A nanobody against a helical face of a UrcA family protein

An arginine stands out on one helical face of a UrcA family protein from Alphaproteobacteria bacterium, next to an aspartate and a strip of threonines and aliphatic side chains. That face was the target for a nanobody, which was edited one mutant at a time, each compared with the current lead. All structures and binding effects here were computed, and none was measured. Numbering is sequential along each chain rather than by an antibody scheme.

Target sequence: MSRQLTLQATLILFLSAGPSAACDPEEMINELRAQCRDAITSAVTLIEPLKPALAAPDRNTVESKIKEATELCNSDKYSDGYTVTAKLARFIGHLEARSGIAPQL

Starting nanobody: EVQLVESGGGQVETGGSLRLSCQASGSLYGFIDVAWFRQRPGKEREFVATIYISFDLMTYGSSVKGRFTISRDNAKSTVYLQMNSLKPEDTAVYYCYAKGRYGSSWGQGTQVTVSS

Predicted structure:
């Protein structure tokens, strides 16, 4: 009696959970790419208080890092993409400190 | 909520060109980036192109780089996708996606069909 109820509950949970999305390699790769690119957008939002005063050398560095991280994400090099994105965020933190702007937390 | 409306889709022969438009109901300066995605039949949505509004910086997916160009017209609150050298593999519903500080919006999509 209890084994039949357990099997029925397992089947219902399995069917309702829909495991196909988590196991599809193409869907997983697209999700990894999306997460990689979303990290870049998050870092870019940190620039907004700085952009009226952002000098050309610093602007060029920011743009170069965005392009580099994007190409890494598109090439499925996610760890490298996250590393470049982290370096970009660190550079923005340096610009904040140099400009006397409080860190964005 | 800002609304996005795509237009410019249609049918075109291989090697042809189309220009898609994404018109926002508010100023583009409210966004961090505006992107195009596409969904080919039976596939998940995939990244096509992004423009970062504050930097006027564009990035592209590998499959469209060199053939597609994203651009904008701030006065019309519109982002464009110029699609050249079209292939049957470019057949998809194309979606505009905008991400701002306080939220994101998807358009409803426009169909592009590239015939052989």
């Amino acid at each position: 009696m209890s084994r039949q109820l357990t099997l029925q509950a397992t089947l219902i949970l399995f069917l309702s959970a829909g495991p196909s999305a988590a196991c599809d390699p193409e869907e997983m790769i697209n999700e990894l790419r999306a997460q990689c690119r979303d990290a870049i957008t998050s870092a870019v939002t940190l620039i907004e208080p700085l952009k009226p005063a952002l000098a050309a050398p610093d602007r060029n560095t920011v743009e170069s890092k965005i392009k580099e991280a994007t190409e890494l994400c598109n090439s499925d090099k996610y760890s490298d993409g996250y590393t470049v994105t982290a370096k970009l965020a660190r550079f923005i933190g340096h610009l904040e400190a140099r400009s006397g702007i409080a860190p964005q937390l | 909520e800002v609304q996005l409306v795509e237009s410019g889709g249609g049918q075109v022969e291989t090697g042809g060109s189309l220009r898609l438009s994404c018109q926002a109901s508010g100023s583009l300066y409210g966004f961090i980036d505006v992107a195009w995605f596409r969904q080919r039949p039976g596939k998940e949505r995939e990244f096509v192109a992004t423009i970062y509004i504050s930097f006027d910086l564009m990035t592209y997916g590998s499959s469209v780089k060199g053939r597609f160009t994203i651009s904008r017209d701030n006065a019309k609150s519109t982002v464009y996708l110029q699609m050249n050298s079209l292939k049957p593999e470019d057949t998809a519903v194309y979606y505009c996606y905008a991400k701002g500080r306080y939220g994101s919006s998807w358009g409803q999509g426009t169909q592009v069909t590239v015939s052989s």

In the starting model, the binder's I32 (CDR1) lay against target V44, T45 and E48, while its D33 hydrogen-bonded to target T41. In CDR2, Y52 covered target V44 and I66, and in CDR3, K99 formed a salt bridge with target D38.

Once F55M and L57V were introduced in CDR2, the predicted interaction with the target strengthened. The binder's F55 had rested on target I47, L54, R59, V62 and E63. Methionine gave up E63, kept the rest and added a backbone hydrogen bond to R59, while valine touched target E63, I66 and K67 just as leucine had. A flexible side chain may have suited the largely greasy patch better than a rigid ring, though the edits were not tested apart. This mutant became the current lead.

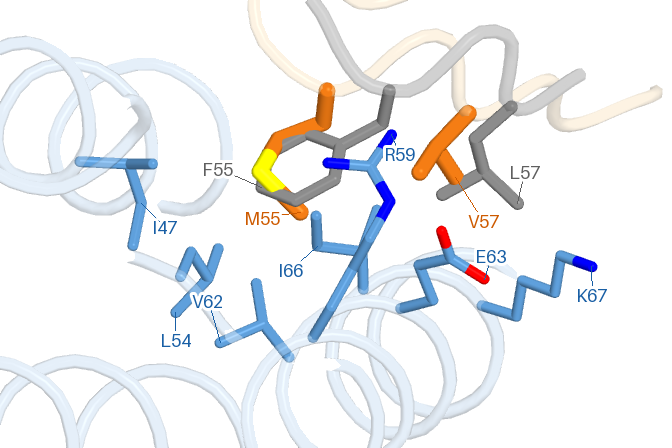
F55M and L57V beside target I47, L54, R59, V62, E63, I66 and K67, with old side chains in gray, new ones in orange and target residues in blue. Each close-up shows one of several predicted models, with close polar atoms joined by dashes; the discussion ignores those that don't recur across predictions.

The pair I32E and Y52H, placed in the current lead, seemed highly unfavorable to predicted binding. The binder's I32 had lain along target T41, V44, T45 and E48, and its Y52 against I40, V44 and I66. The mutant could not be placed on the target with confidence. Both edits put more polar groups on a hydrophobic surface, and the glutamate would also have faced target E48, so either could have been responsible.

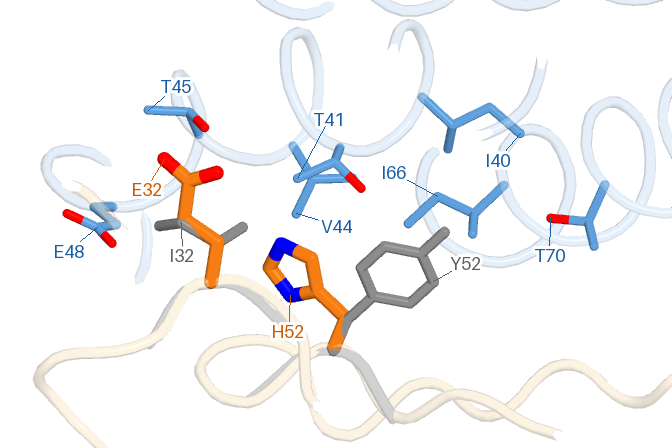
I32E and Y52H laid onto the earlier pose, with target I40, T41, V44, T45, E48, I66 and T70.

S104N, in CDR3, was worth a look because it improved predicted binding. Neither serine nor asparagine held a steady contact with the target, although the binder's K99 gained a hydrogen bond to target T41. The benefit may have been indirect, through the shape of the loop. The edit was carried forward.

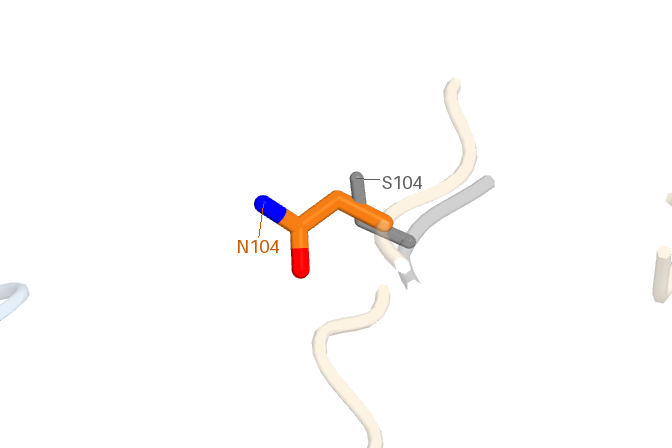
S104N, with no target residue close enough to be drawn.

With G100R in CDR3, the modelled interaction weakened sharply. Neither residue made lasting contact with the target. Elsewhere, the binder's D33 lost its hydrogen bond to target T41 and I32 left target E48, although Y52 and S54 gained hydrogen bonds. Glycine allows backbone shapes that other residues resist, and the loop may have needed that freedom.

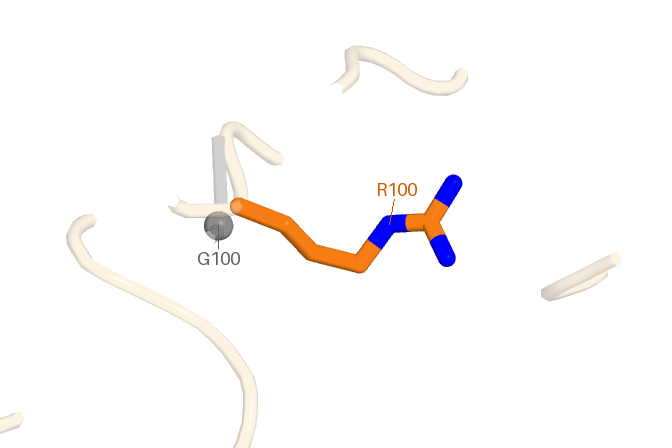
G100R, with no target residue near enough to show.

K99G appeared very unfavorable to computed binding. The binder's lysine had paired with target D38 and both packed against and hydrogen-bonded to T41, and glycine did none of this. The pose shifted, giving the binder's D33 a salt bridge with target R37, but that did not compensate. Removing the whole side chain probably left a gap over T41.

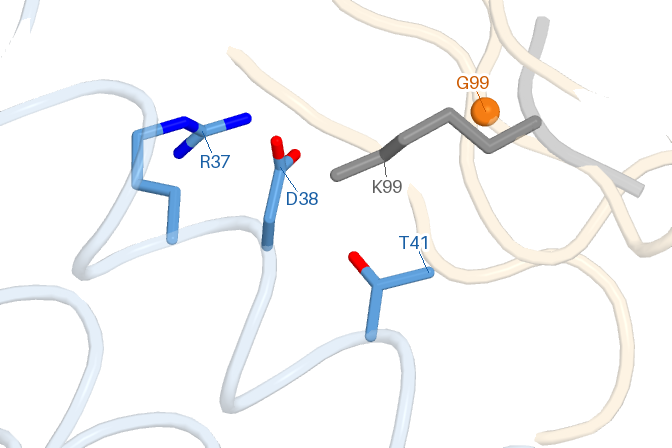
K99G beside target R37, D38 and T41.

The CDR1 pair I32Y and D33G was of interest because it greatly impaired predicted binding. Tyrosine kept target T45 and E48 but lost T41 and V44, and glycine gave up the aspartate's hold on T41. The binder's K99 also lost its polar bonds to target D38 and T41. The damage thus centred on T41, though it could not be assigned to one edit.

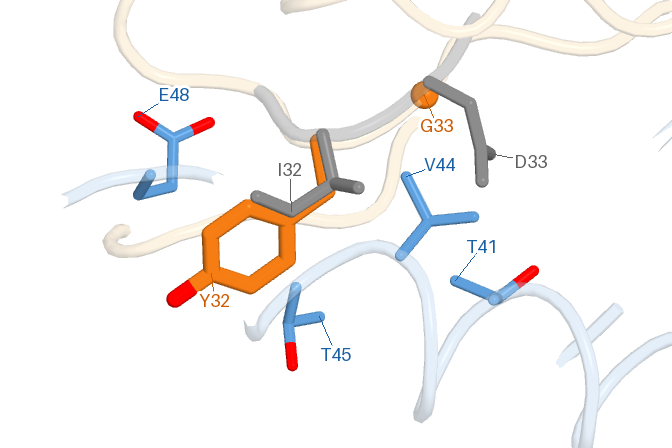
I32Y and D33G beside target T41, V44, T45 and E48.

Once Y52E and T59I were made in CDR2, the expected interaction became far weaker. The tyrosine had covered target I40, V44 and I66, and the threonine had met K67 and T70, but the mutant had no reliable pose. Burying a carboxylate among aliphatic side chains is costly, which may explain the result, although the loss of the threonine's hydroxyl could also have mattered.

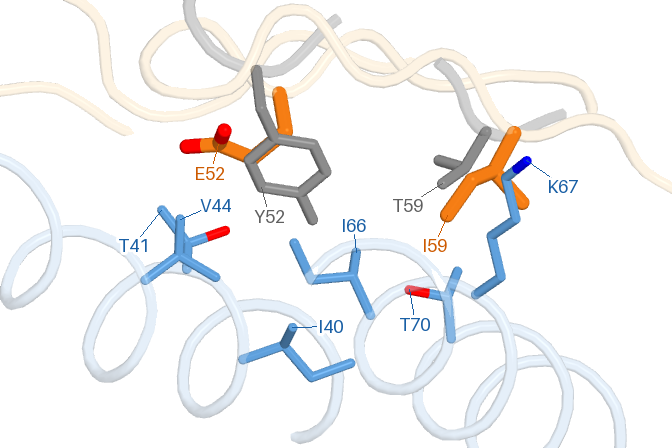
Y52E and T59I beside target I40, T41, V44, I66, K67 and T70.

I32F with V57N seemed strongly detrimental to modelled binding. Phenylalanine kept target T41 and T45 but lost V44 and E48, and asparagine traded target K67 for I66 while staying on E63. The binder's S54 also let go of target E48 and K51. Both aromatic replacements of I32 had lost V44, suggesting that a compact branched side chain fitted better, though each came with a second edit.

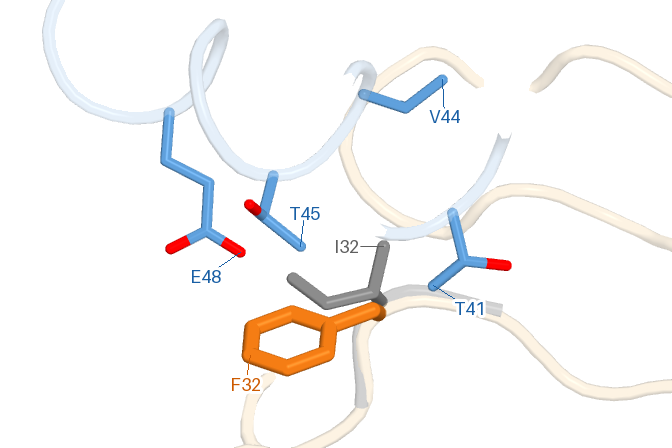
I32F beside target T41, V44, T45 and E48.

Y52L with the CDR3 edit R101H deserved a look because it severely impaired predicted binding. The tyrosine's contacts with target I40, V44 and I66 and the arginine's with E48 gave way to an uncertain pose. Leucine is hydrophobic but may have been too short to span the patch, and histidine lacks arginine's reach and dependable charge. Their effects could not be separated.

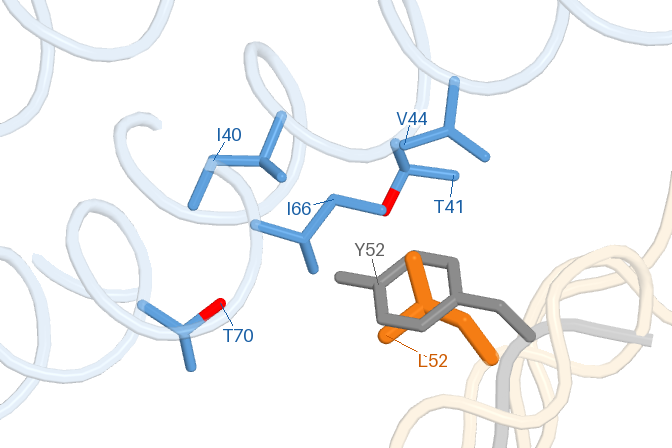
Y52L beside target I40, T41, V44, I66 and T70.

After M58Q and K99S were introduced, the computed interaction fell off steeply. In CDR2, methionine and glutamine alike only grazed target K67. Serine lost the lysine's bonds to target D38 and T41, merely brushing the latter, and the pose shifted. The resemblance to K99G pointed to the short side chain at binder position 99 as the likelier cause.

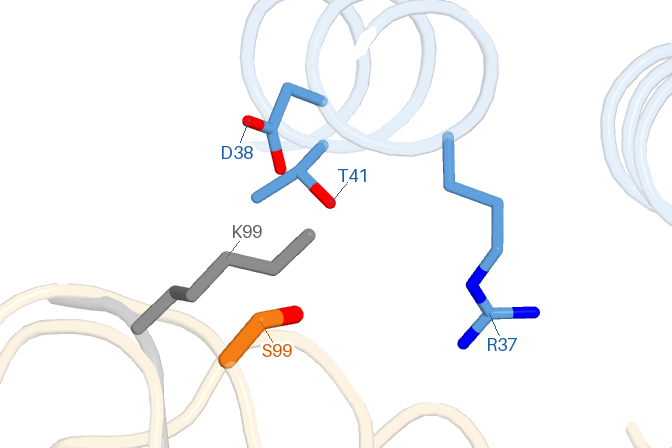
K99S beside target R37, D38 and T41.

S54R and K99Q together appeared favorable to predicted binding. In CDR2, serine had hydrogen-bonded to target E48 and touched K51, whereas arginine lay against E48 and made a backbone hydrogen bond to K51. Glutamine lost the lysine's polar bonds but still packed on target T41. In a shifted pose, the binder's D33 traded its bond to T41 for a salt bridge with target R37, its framework F37 met that same arginine, and Y52 hydrogen-bonded to target T70.

The D33 and Y52 bonds had also appeared with glycine and serine at position 99, so they could not alone explain the gain. Glutamine's reach to T41, the new arginine, or both may have made the difference. This mutant became the current lead.

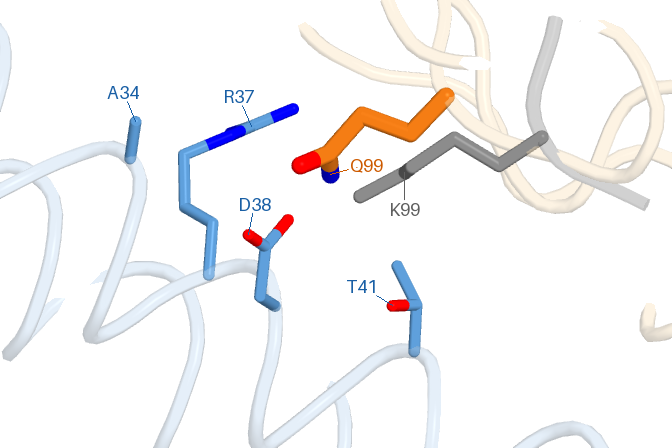
K99Q beside target A34, R37, D38 and T41.

D56L with T59I, both in CDR2, was notable because it greatly reduced expected binding. The aspartate had only skimmed target K51, but the threonine had packed on T70 and, in the current lead, hydrogen-bonded to E71. No trustworthy pose emerged. Isoleucine cannot make that bond, although T59I was never tested alone.

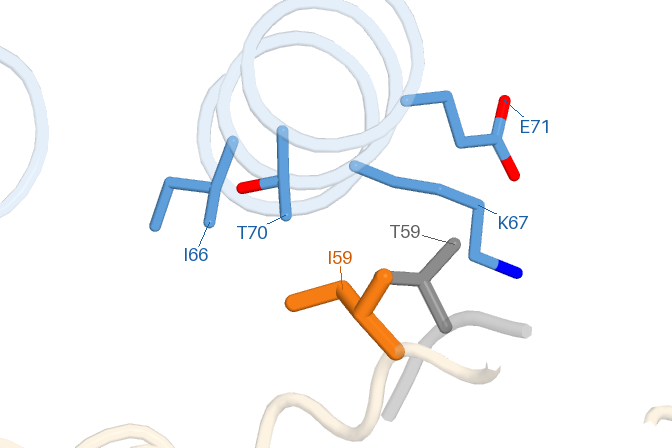
T59I beside target I66, K67, T70 and E71.

Once A35G in CDR1 and T59R were introduced, the predicted interaction weakened drastically. The binder's alanine had been at the fringe of target R37 and its threonine against T70 and E71, and the mutant's placement was uncertain. Arginine might have paired with E71, but was perhaps too bulky for the spot. Glycine could also have loosened the strand beneath CDR1.

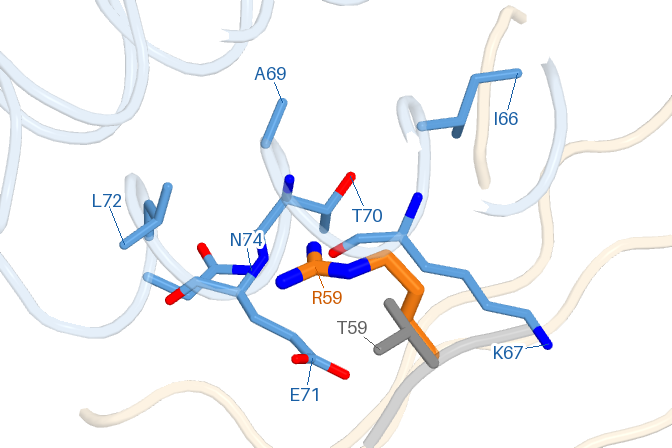
T59R laid onto the earlier pose, with target I66, K67, A69, T70, E71, L72 and N74.

The CDR1 edits Y29S and F31L seemed favorable to modelled binding. Neither position touched the target steadily before or after, so the contacts did not explain the gain. Both edits were carried into the current lead.

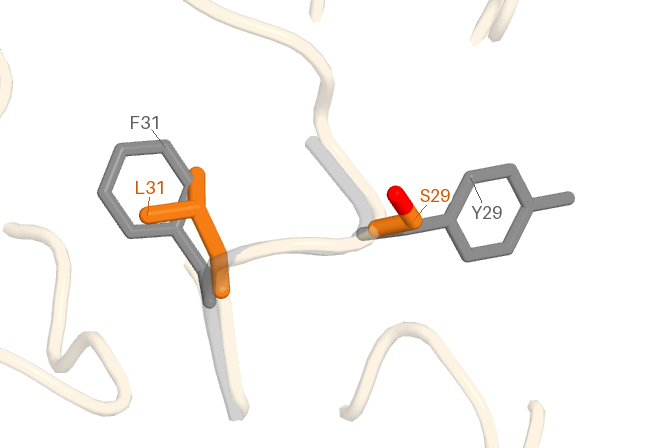
Y29S and F31L, with no target residue close enough to be drawn.

D56P merited a look because it badly impaired computed binding. Proline exchanged the aspartate's glancing contact with target K51 for packing on E63, and the binder's R54 gained a salt bridge with target E48. However, Y52 came off target I40 and V44, and I32 off T45. Proline's rigid backbone probably reshaped CDR2, at a cost to the hydrophobic contacts that the new ones did not repay.

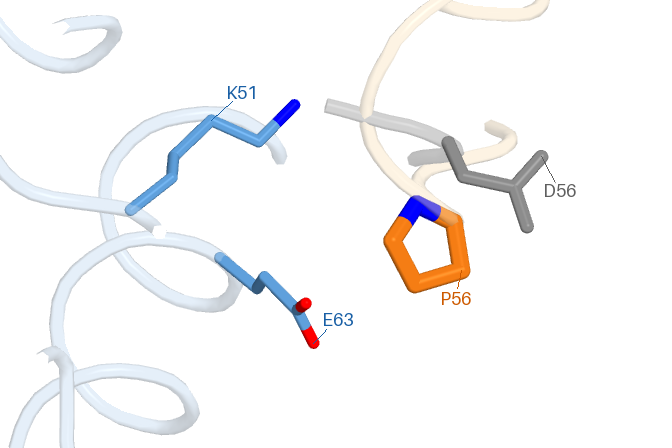
D56P beside target K51 and E63.

With A35T and R54E in place, the predicted interaction weakened. The nanobody took a different pose, in which threonine hydrogen-bonded to target K51, far from the alanine's spot near R37. Glutamate formed a salt bridge with target K67 but also sat near the like-charged E63. The arginine had lain against target E48, so reversing its charge may have disfavored the old pose.

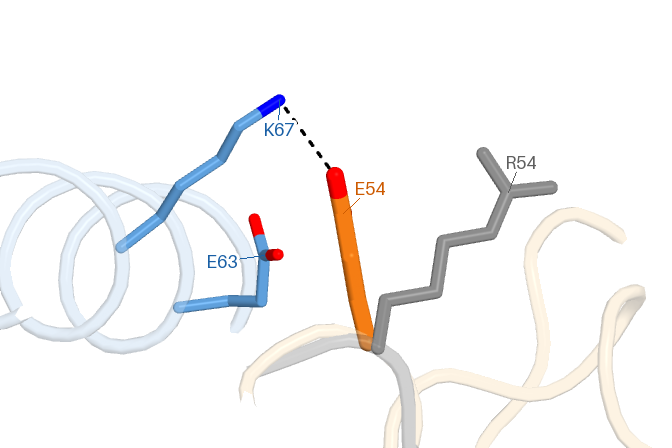
R54E beside target E63 and K67, with the old binder laid onto the new pose.

I32S with Y97F, at the base of CDR3, appeared highly unfavorable to predicted binding. The isoleucine had covered target T41, V44 and T45, whereas the tyrosine had only brushed R37. The mutant found no dependable pose. Losing the isoleucine's hydrophobic bulk was the likelier cause, though it was not isolated.

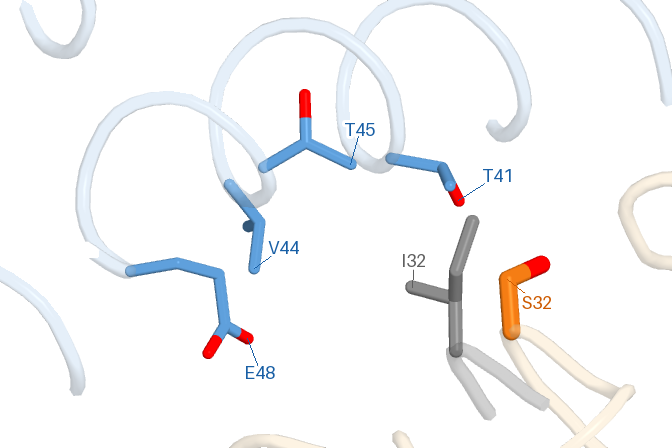
I32S beside target T41, V44, T45 and E48.

The best design overall carried Y29S, F31L, S54R, F55M, L57V, K99Q and S104N. It was predicted to bind far better than the starting nanobody, with a confidently modelled interface.

Final nanobody: EVQLVESGGGQVETGGSLRLSCQASGSLSGLIDVAWFRQRPGKEREFVATIYIRMDVMTYGSSVKGRFTISRDNAKSTVYLQMNSLKPEDTAVYYCYAQGRYGNSWGQGTQVTVSS

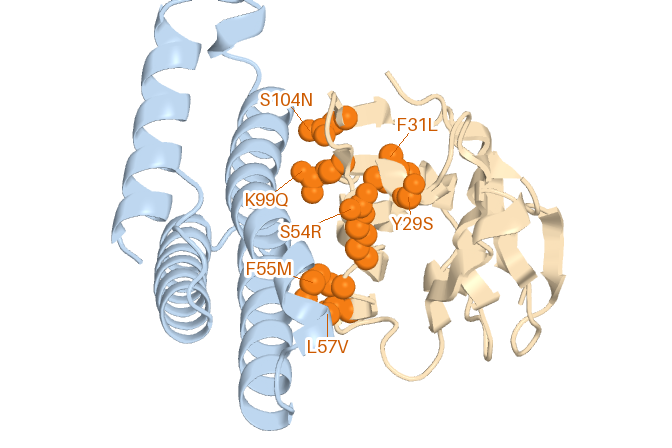
The final complex, with the target in pale blue, the binder in pale orange and side chains that differ from the start as orange spheres.

The predictions favored a binder that covered the target's hydrophobic strip closely: branched I32 on T41, V44 and T45, aromatic Y52 across I40, V44, I66 and T70, and flexible M55 over I47 and I66. Around these, the favored design set small V57 against target E63 and K67, and the hydroxyl-bearing T59 against T70 and E71. Binder position 99 seemed to need enough length to reach T41, but not necessarily a charge. Complementary polar groups lined the edges, with the binder's D33 at target R37, R54 and R101 at E48, and N104 hydrogen-bonded to D38 in the final model.

The predictions disfavored glycine or serine at binder position 99, arginine in place of G100, and proline at 56. Every mutant that replaced I32, Y52 or T59 also fared far worse, as did, to a lesser degree, the one with an acid at 54, though all of these carried a second edit. New salt bridges or hydrogen bonds did not rescue the mutants that lost their packing around target T41 and V44.